Antibody variants against the molybdopterin synthase sulfur carrier subunit

A glutamate on an acidic loop marks this site on the molybdopterin synthase sulfur carrier subunit from Pseudomonadota. Nearby strands offer hydrophobic side chains and a second glutamate. The binder is an antibody Fv. Every structure and binding outcome here is predicted, not measured.

Target sequence: MVKVVLSSGSVGQSLAGGQTEFEVEATTFRRLVLELERRFPGLGRQVEESMAVAIDGEIFQDAYAAELRPDSEVVLIPKIGGG

Starting design: VH: QVQLVQSGAEVKKPGASVKVSCKASGYPITKLSIHWVRQAPGQGLEWMGRIIVKFDIIKYAPRLQDRVTMTRDTSTSTVYMELSSLRSEDTAVYYCARTFDQFTPSLDYWGQGTTVTVSS VL: DVVMTQSPLSLPVTLGQPASISCKSSQSLVSQRGKTRLNWFQQRPGQSPRRLIYEGSNRDSGVPDRFSGSGSGTDFTLKISRVEAEDVGVYYCMQSRNSSPTFGQGTRLEIK

Predicted starting complex, target first:
């Protein structure tokens, strides 16, 4: 199970029923996004449109085909300009 | 010059708590992740956890997660590590270390260390 | 958990001679983008650790070129081509392949 982490006070947390951490079964980031959308309507779209992604401590500009290990951590944070 | 400066040495009794500070100077702490690593006398390095400072996203080492708390105060460019229910085996030097890449734990700069002694 | 195993744990070396420290990981340290997520640190007596090598083979700024890192996948080596008196200390490998880094046990380098 992959651990998903959302920042506190984010739109993502609201869409995830107030949760900041939960587990998802997925072997690719694409499948993770589909499962997030299925479980929490709107979250998959929010991830694709408005979030930066760090997978196992590595930030991705485009994580679409990234592979996930069962012990992977996926951190979803709002996209932030500058700085 | 970029630096991490930690609070001074502490002597504690078993069952107490200790709170160690780590202050970043010379750059915005919100561009960093801060990791905590400890080293018991004559022993190796043990990772305790990390805070992604900008987002207050914290991961604890599983062995310590029930006793460790990490917090931030961005107005003073400081993060804190608190370890509760201290035992003699918690006697160690506690280091903070940073990454320039907020996510990759490269640990390219280290604080000077804070000695915590737990004794009866 | 990614287990990091160093050998030897104690390494007496004659001044001016080469030294070699092995580090093995229980899992591949190659990231999604093909980076080797292995780091080497030096800790001199009484000092904080100092990073020497990142991404398997890249020296940090100010690290002498007598230090080199090599290896791939799960097997890594730190080499010192000519040991100097200032190289005394404990050397650690650390994986950064995931968000929970882990260290090897350390290798104590001493001048014999």
């Amino acid at each position: 199970m992959v651990k998903v982490v959302l920042s506190s006070g984010s739109v993502g947390q609201s869409l995830a029923g107030g949760q900041t951490e939960f587990e998802v079964e997925a072997t690719t980031f694409r499948r993770l996004v589909l499962e997030l959308e299925r479980r929490f309507p709107g979250l998959g779209r929010q991830v694709e449109e408005s979030m930066a992604v760090a997978i196992d401590g590595e930030i991705f500009q485009d994580a679409y085909a990234a592979e996930l290990r069962p012990d992977s951590e996926v951190v979803l944070i709002p996209k932030i300009g500058g700085g | 010059q970029v630096q991490l400066v930690q609070s001074g040495a502490e002597v504690k009794k078993p069952g107490a708590s200790v709170k160690v500070s780590c202050k970043a100077s010379g750059y915005p702490i919100t561009k960093l992740s801060i990791h905590w690593v400890r080293q018991a006398p004559g022993q190796g390095l043990e990772w305790m956890g990390r805070i992604i400072v900008k987002f207050d996203i914290i991961k604890y080492a599983p062995r310590l997660q029930d006793r460790v708390t990490m917090t931030r105060d961005t107005s003073t460019s400081t993060v804190y590590m608190e370890l509760s229910s201290l035992r003699s085996e918690d006697t160690a030097v506690y280091y903070c270390a940073r990454t320039f890449d907020q996510f990759t734990p490269s640990l390219d700069y280290w604080g000077q260390g804070t000695t915590v002694t737990v004794s009866s | 958990d990614v287990v990091m195993t160093q050998s030897p744990l104690s390494l007496p070396v004659t001044l001016g001679q080469p030294a070699s420290i092995s580090c093995k990981s229980s899992q591949s340290l190659v990231s999604q983008r093909g980076k080797t997520r292995l780091n080497w640190f030096q800790q001199r007596p009484g000092q904080s650790p100092r990073r020497l090598i990142y991404e398997g083979s890249n020296r940090d700024s100010g690290v002498p070129d007598r230090f080199s890192g090599s290896g791939s996948g799960t097997d890594f080596t730190l080499k010192i081509s000519r040991v100097e008196a200032e190289d005394v200390g404990v050397y650690y490998c650390m994986q950064s392949r995931n968000s929970s880094p882990t260290f090897g046990q350390g290798t104590r380098l001493e001048i014999k």

Numbering runs sequentially along each chain. At the start, light-chain CDR-L1 meets the loop glutamate, target E58, while heavy-chain CDR-H3 lies against target G57 and CDR-H2 reaches target E73 and I77. Each mutant is made from and compared with the template, the best design so far.

Gain, loss or no change from light-chain R33Q? A predicted gain. In CDR-L1, arginine rests against target E58 and F60 and hydrogen-bonds to the I59 backbone. Glutamine keeps all this and adds a hydrogen bond to E58, which may outweigh the loss of light-chain R97's salt bridge to target D56. This mutant becomes the template.

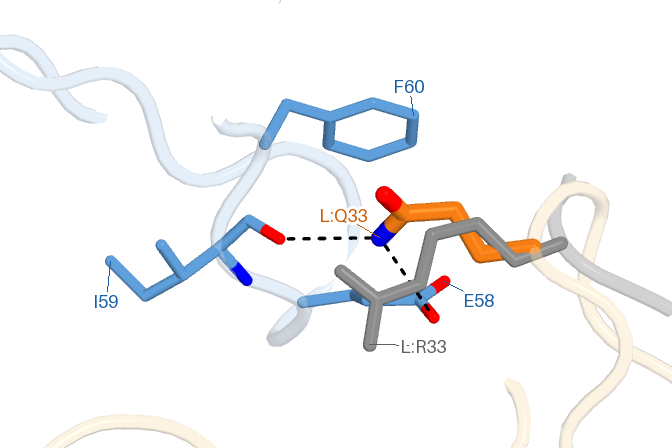
Light-chain R33Q, with the old side chain gray, the new one orange, and target E58, I59 and F60 blue. Only one of the repeated predictions is pictured each time, with dashes for its possible hydrogen bonds; the text follows the consensus of the predictions, so the two can differ.

Is light-chain Q33N a stronger binder than the template, or a weaker one? A weaker one, as modelled. Asparagine still bonds to target E58 but lets go of F60 and the I59 backbone. One carbon shorter than glutamine, it probably cannot span the loop.

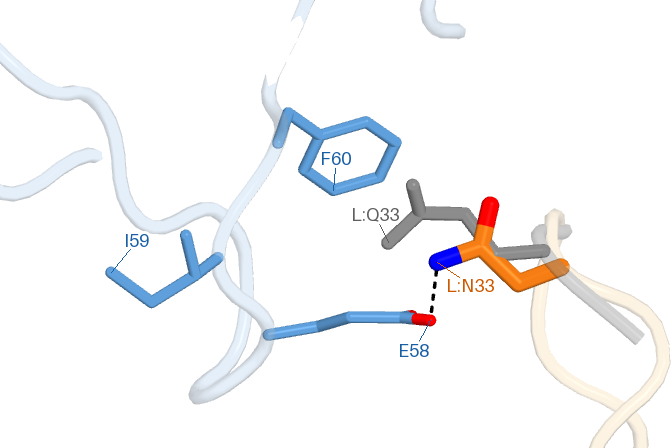
Light-chain Q33N beside target E58, I59 and F60.

How does heavy-chain T104H affect binding? The predicted effect is neutral. This CDR-H3 residue loses its side-chain hydrogen bond to target G57, but the bond between their backbones survives. The threonine hydroxyl therefore seems dispensable, and the template stays as it is.

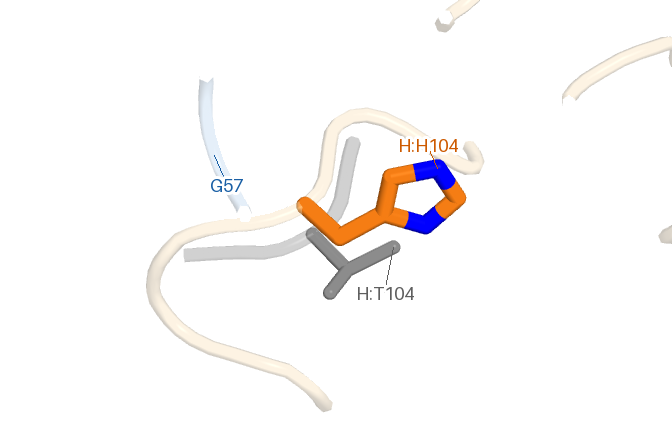
Heavy-chain T104H beside target G57.

Will light-chain S99F let the binder engage the target more strongly? Yes, by prediction. In CDR-L3, serine hydrogen-bonds to target E73, whereas phenylalanine spreads over A54, I55, D56, G57, E73 and V75, plausibly burying more surface. Meanwhile, heavy-chain K59 takes over the salt bridge to target E73 from heavy-chain R50. The replacement is carried forward.

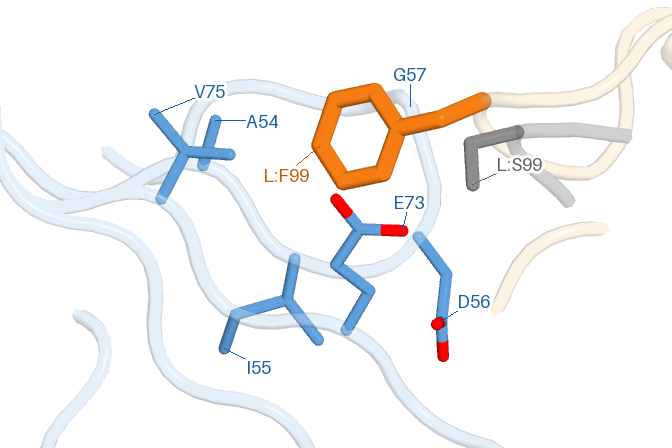
Light-chain S99F among target A54 to G57, E73 and V75.

Gain, loss or no change from heavy-chain K54R with light-chain F99T? No appreciable change is predicted. In CDR-H2, lysine only grazes target G81, while arginine leans on I80. Threonine gives up the ring's broad coverage but touches target D56 and hydrogen-bonds to E73, and heavy-chain R50 reclaims its salt bridge. These shifts may cancel out, and neither replacement is kept.

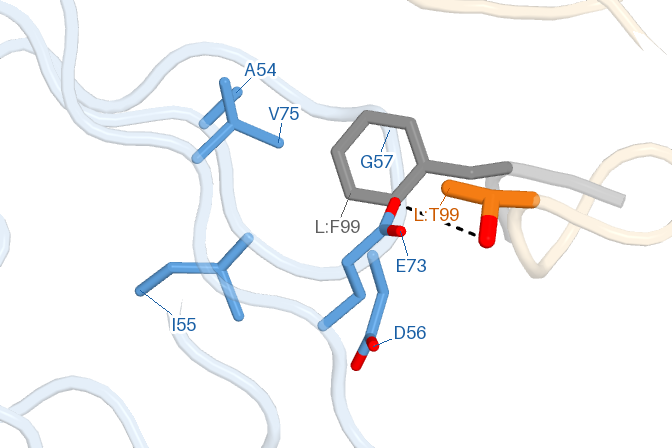
Light-chain F99T among target A54 to G57, E73 and V75.

Does heavy-chain S106D with light-chain F99T make a stronger binder or a weaker one? A much stronger one, by prediction. Threonine again trades broad packing for contact with target D56 and a hydrogen bond to E73. Heavy-chain R50, I57 and F103 regain target E73, V5 and G57, respectively. Yet the previous mutant shares these changes, and neither serine nor aspartate at heavy-chain 106, in CDR-H3, holds a lasting contact with the target. The contacts leave the gain unexplained, and neither replacement is tested alone. Both enter the template.

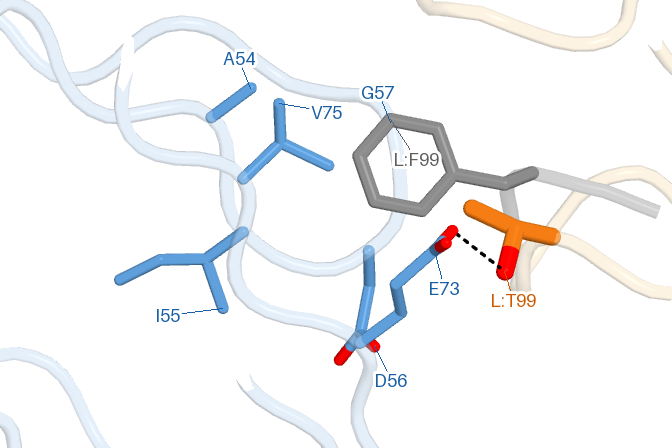
Light-chain F99T beside target residues including D56 and E73.

What do heavy-chain I57L and light-chain R37H together do to binding? Predicted binding suffers greatly. In CDR-H2, isoleucine sits against target V5, while leucine merely brushes V5, S7, V75 and I77. In CDR-L1, arginine's packing and salt bridge with target E58 shrink to a hydrogen bond from histidine, which is usually uncharged. Either change could be responsible.

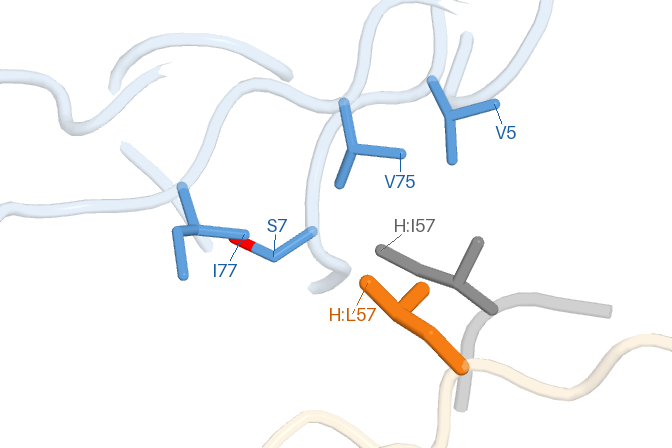
Heavy-chain I57L near target V5, S7, V75 and I77.

Will light-chain T99H tighten the hold on the target? No, the modelled hold is far weaker. Histidine touches target E73 but lacks threonine's hydrogen bond to it and its contact with D56. Light-chain R37 also stops packing against target E58. Since phenylalanine is accommodated here, bulk alone is an unlikely cause; histidine may supply neither broad packing nor a well-placed polar group.

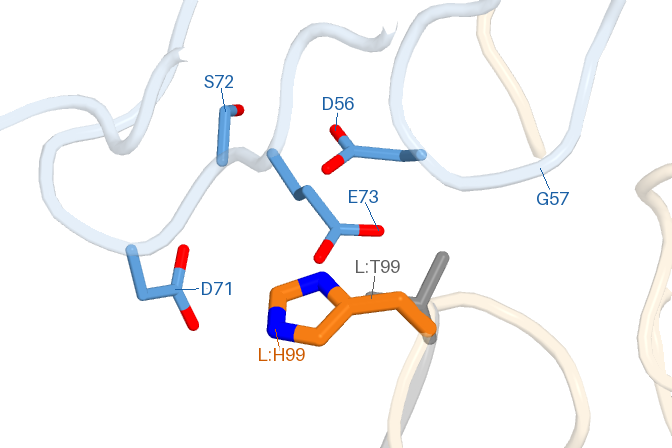
Light-chain T99H near target D56, G57 and D71 to E73.

Gain, loss or no change from heavy-chain F103S? A large predicted loss. The CDR-H3 phenylalanine covers target A54, G57, I59 and I77. Serine reaches only G57, and its new hydrogen bond to that backbone apparently cannot make up for leaving a hydrophobic patch uncovered.

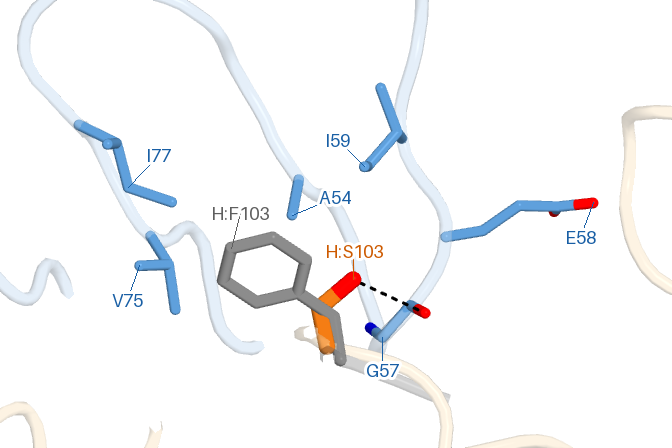
Heavy-chain F103S among target A54, G57 to I59, V75 and I77.

Which better describes light-chain N98R, stronger than the template or weaker? Neither; it is expected to bind equivalently. The CDR-L3 asparagine hardly reaches target D71. Arginine forms a salt bridge with target D56 but also lies against the positive R69, so attraction and repulsion may balance. The template keeps asparagine.

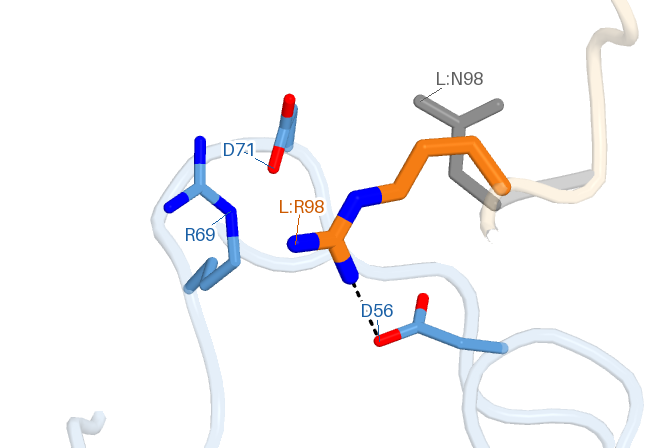
Light-chain N98R beside target D56, R69 and D71.

What is the effect of heavy-chain F55T with heavy-chain I57Q? Strongly unfavourable, as computed. In CDR-H2, threonine retains phenylalanine's contact with target S7 but loses I77, while glutamine still meets target V5, as isoleucine does. Both put polar groups by a hydrophobic strand surface, a likely cost that cannot be divided between them.

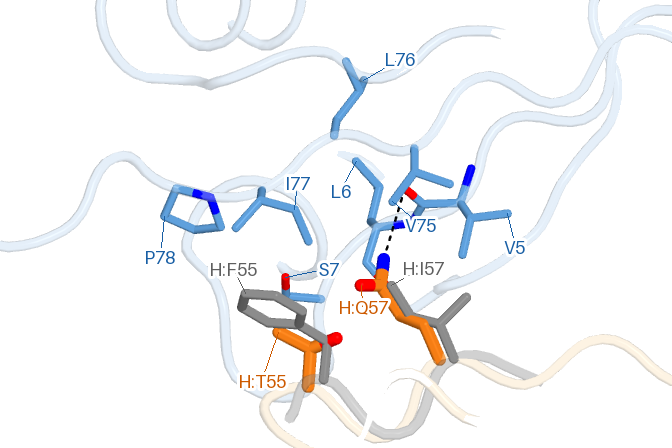
Heavy-chain F55T and I57Q near target V5 to S7 and V75 to P78.

Will light-chain R37A strengthen engagement? No, it is predicted to weaken it sharply. Arginine lies along target E58 and pairs with its charge, which a small, neutral alanine cannot do. That is a plausible cause, but the mutant has no reliably modelled position on the target, so its contacts are unknown.

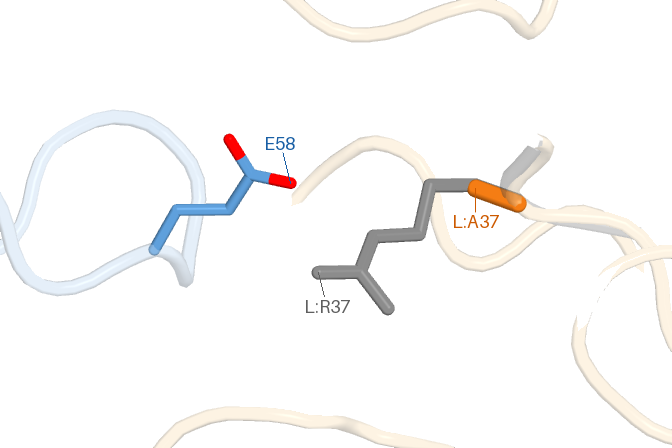
Light-chain R37A laid onto the template's pose, beside target E58.

Gain, loss or no change from heavy-chain F55I? A large loss in predicted binding. Isoleucine touches target S7 and I77 just as phenylalanine does, although light-chain R37 loses its packing against target E58. The contacts do not readily explain so large a drop; perhaps a flat ring fits here better than a branched chain.

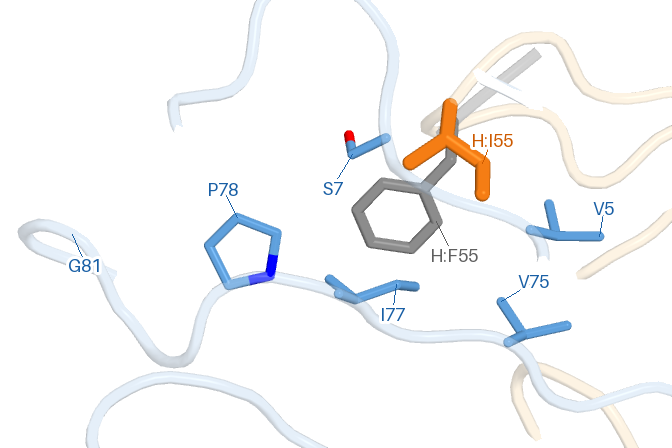
Heavy-chain F55I near target V5, S7, V75, I77, P78 and G81.

Is the mutant with heavy-chain I52K and light-chain R37K stronger or weaker? Far weaker, by prediction. Heavy-chain 52 has no consistent target contact before or after. At light-chain 37, lysine keeps the charge but loses the salt bridge, scarcely reaching target E58. Arginine's longer reach may matter, though the new heavy-chain lysine could also unsettle CDR-H2.

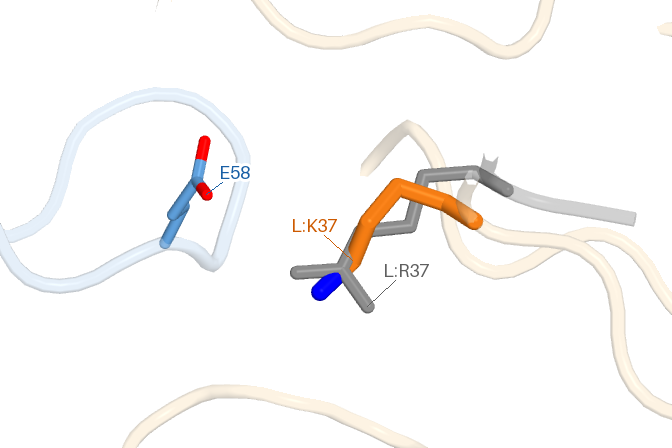
Light-chain R37K beside target E58.

How does heavy-chain K59E bear on binding? Computed binding suffers badly. This CDR-H2 lysine only skims target E73 in the template, but reversing its charge would bring acids close together. Repulsion is a reasonable guess, though the mutant's modelled complex is too uncertain to show it.

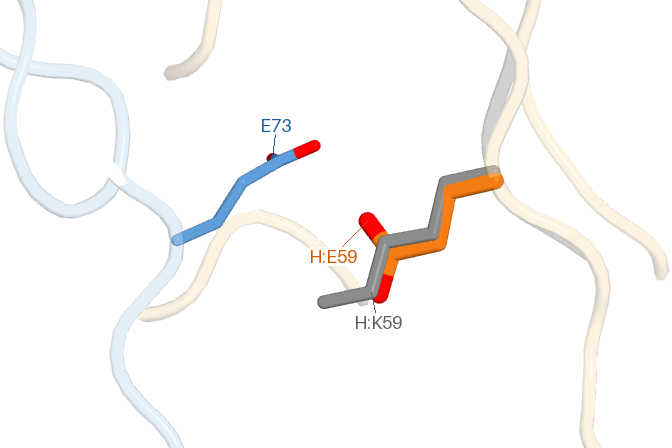
Heavy-chain K59E laid onto the template's pose, beside target E73.

Will heavy-chain T104Y make the binder hold on more strongly? No, much less strongly, the prediction says. Threonine bonds to the target G57 backbone through both its own backbone and its side chain, while the tyrosine mutant cannot be placed with confidence. Because histidine is tolerated, the longer ring may simply exceed the room available.

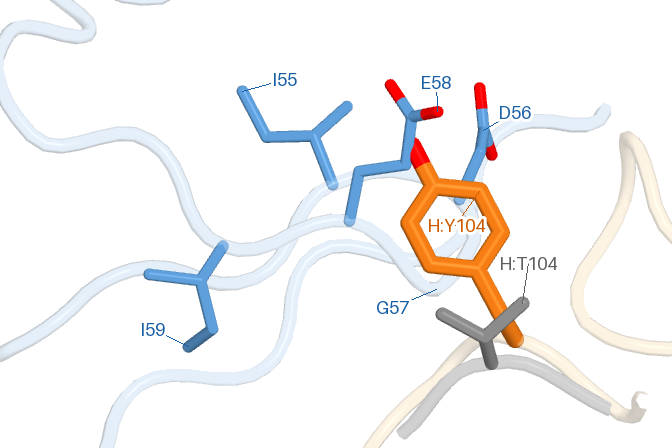
Heavy-chain T104Y laid onto the template's pose, near target I55 to I59.

Gain, loss or no change from light-chain Q32I with light-chain Q33D? A steep predicted loss. Light-chain Q32 rests on target F60, A66 and E67 and bonds to the E67 backbone, a bond isoleucine's side chain cannot make. Aspartate would set a negative charge where light-chain Q33 bonds to target E58. No dependable complex emerges, and either replacement could be at fault.

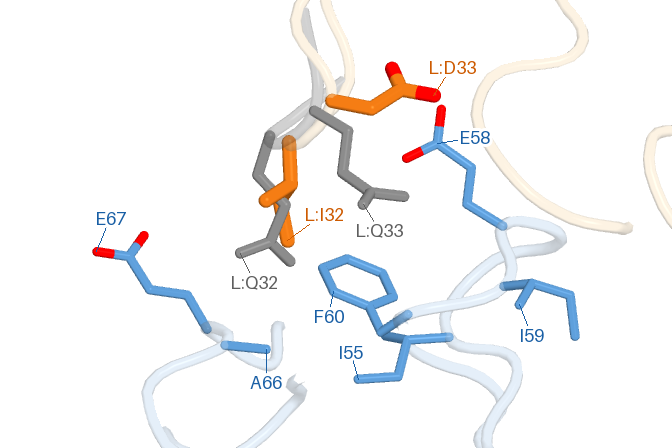
Light-chain Q32I and Q33D laid onto the template's pose, near target E58 to F60, A66 and E67.

Does heavy-chain R50W give a stronger binder or a weaker one? A far weaker one, as modelled. This CDR-H2 position exchanges its salt bridge with target E73 for packing against V75. The light-chain S99F mutant also loses that bridge, but there heavy-chain K59 steps in. Here nothing does, which may explain the difference.

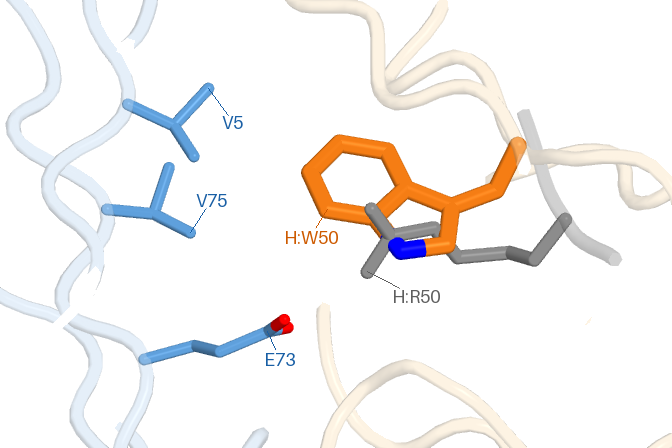
Heavy-chain R50W near target V5, E73 and V75.

Which design comes out best overall? The one carrying light-chain R33Q, light-chain S99T and heavy-chain S106D relative to the start. It is predicted to bind far better than the starting design, with a confidently modelled interface.

Final design: VH: QVQLVQSGAEVKKPGASVKVSCKASGYPITKLSIHWVRQAPGQGLEWMGRIIVKFDIIKYAPRLQDRVTMTRDTSTSTVYMELSSLRSEDTAVYYCARTFDQFTPDLDYWGQGTTVTVSS VL: DVVMTQSPLSLPVTLGQPASISCKSSQSLVSQQGKTRLNWFQQRPGQSPRRLIYEGSNRDSGVPDRFSGSGSGTDFTLKISRVEAEDVGVYYCMQSRNTSPTFGQGTRLEIK

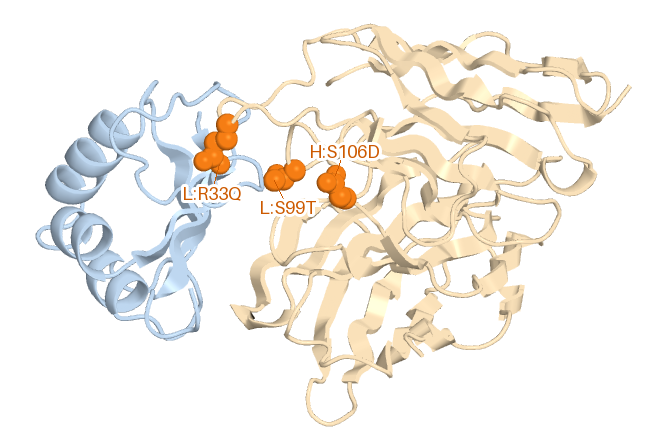
The final complex, with the target pale blue, the binder pale orange and side chains that differ from the start as orange spheres.

What does this target want from a binder? The predictions favour positive partners for its glutamates: arginine at light-chain 37 for target E58, and at heavy-chain 50 for target E73. They favour glutamines at light-chain 32 and 33, long enough to bond to the target backbone while touching F60, and phenylalanines at heavy-chain 55 and 103 over the hydrophobic surface around target I77. Heavy-chain 104 needs a residue that preserves the backbone bond to target G57, as threonine and histidine do. At light-chain 99, phenylalanine serves, but threonine combined with aspartate at heavy-chain 106 fares best.

The predictions argue against removing those arginines or the heavy-chain phenylalanines, shortening light-chain Q33, or placing an acid at heavy-chain 59. They also disfavour tyrosine at heavy-chain 104 and histidine at light-chain 99, and an extra salt bridge from light-chain 98, beside the positive target R69, brings no expected benefit.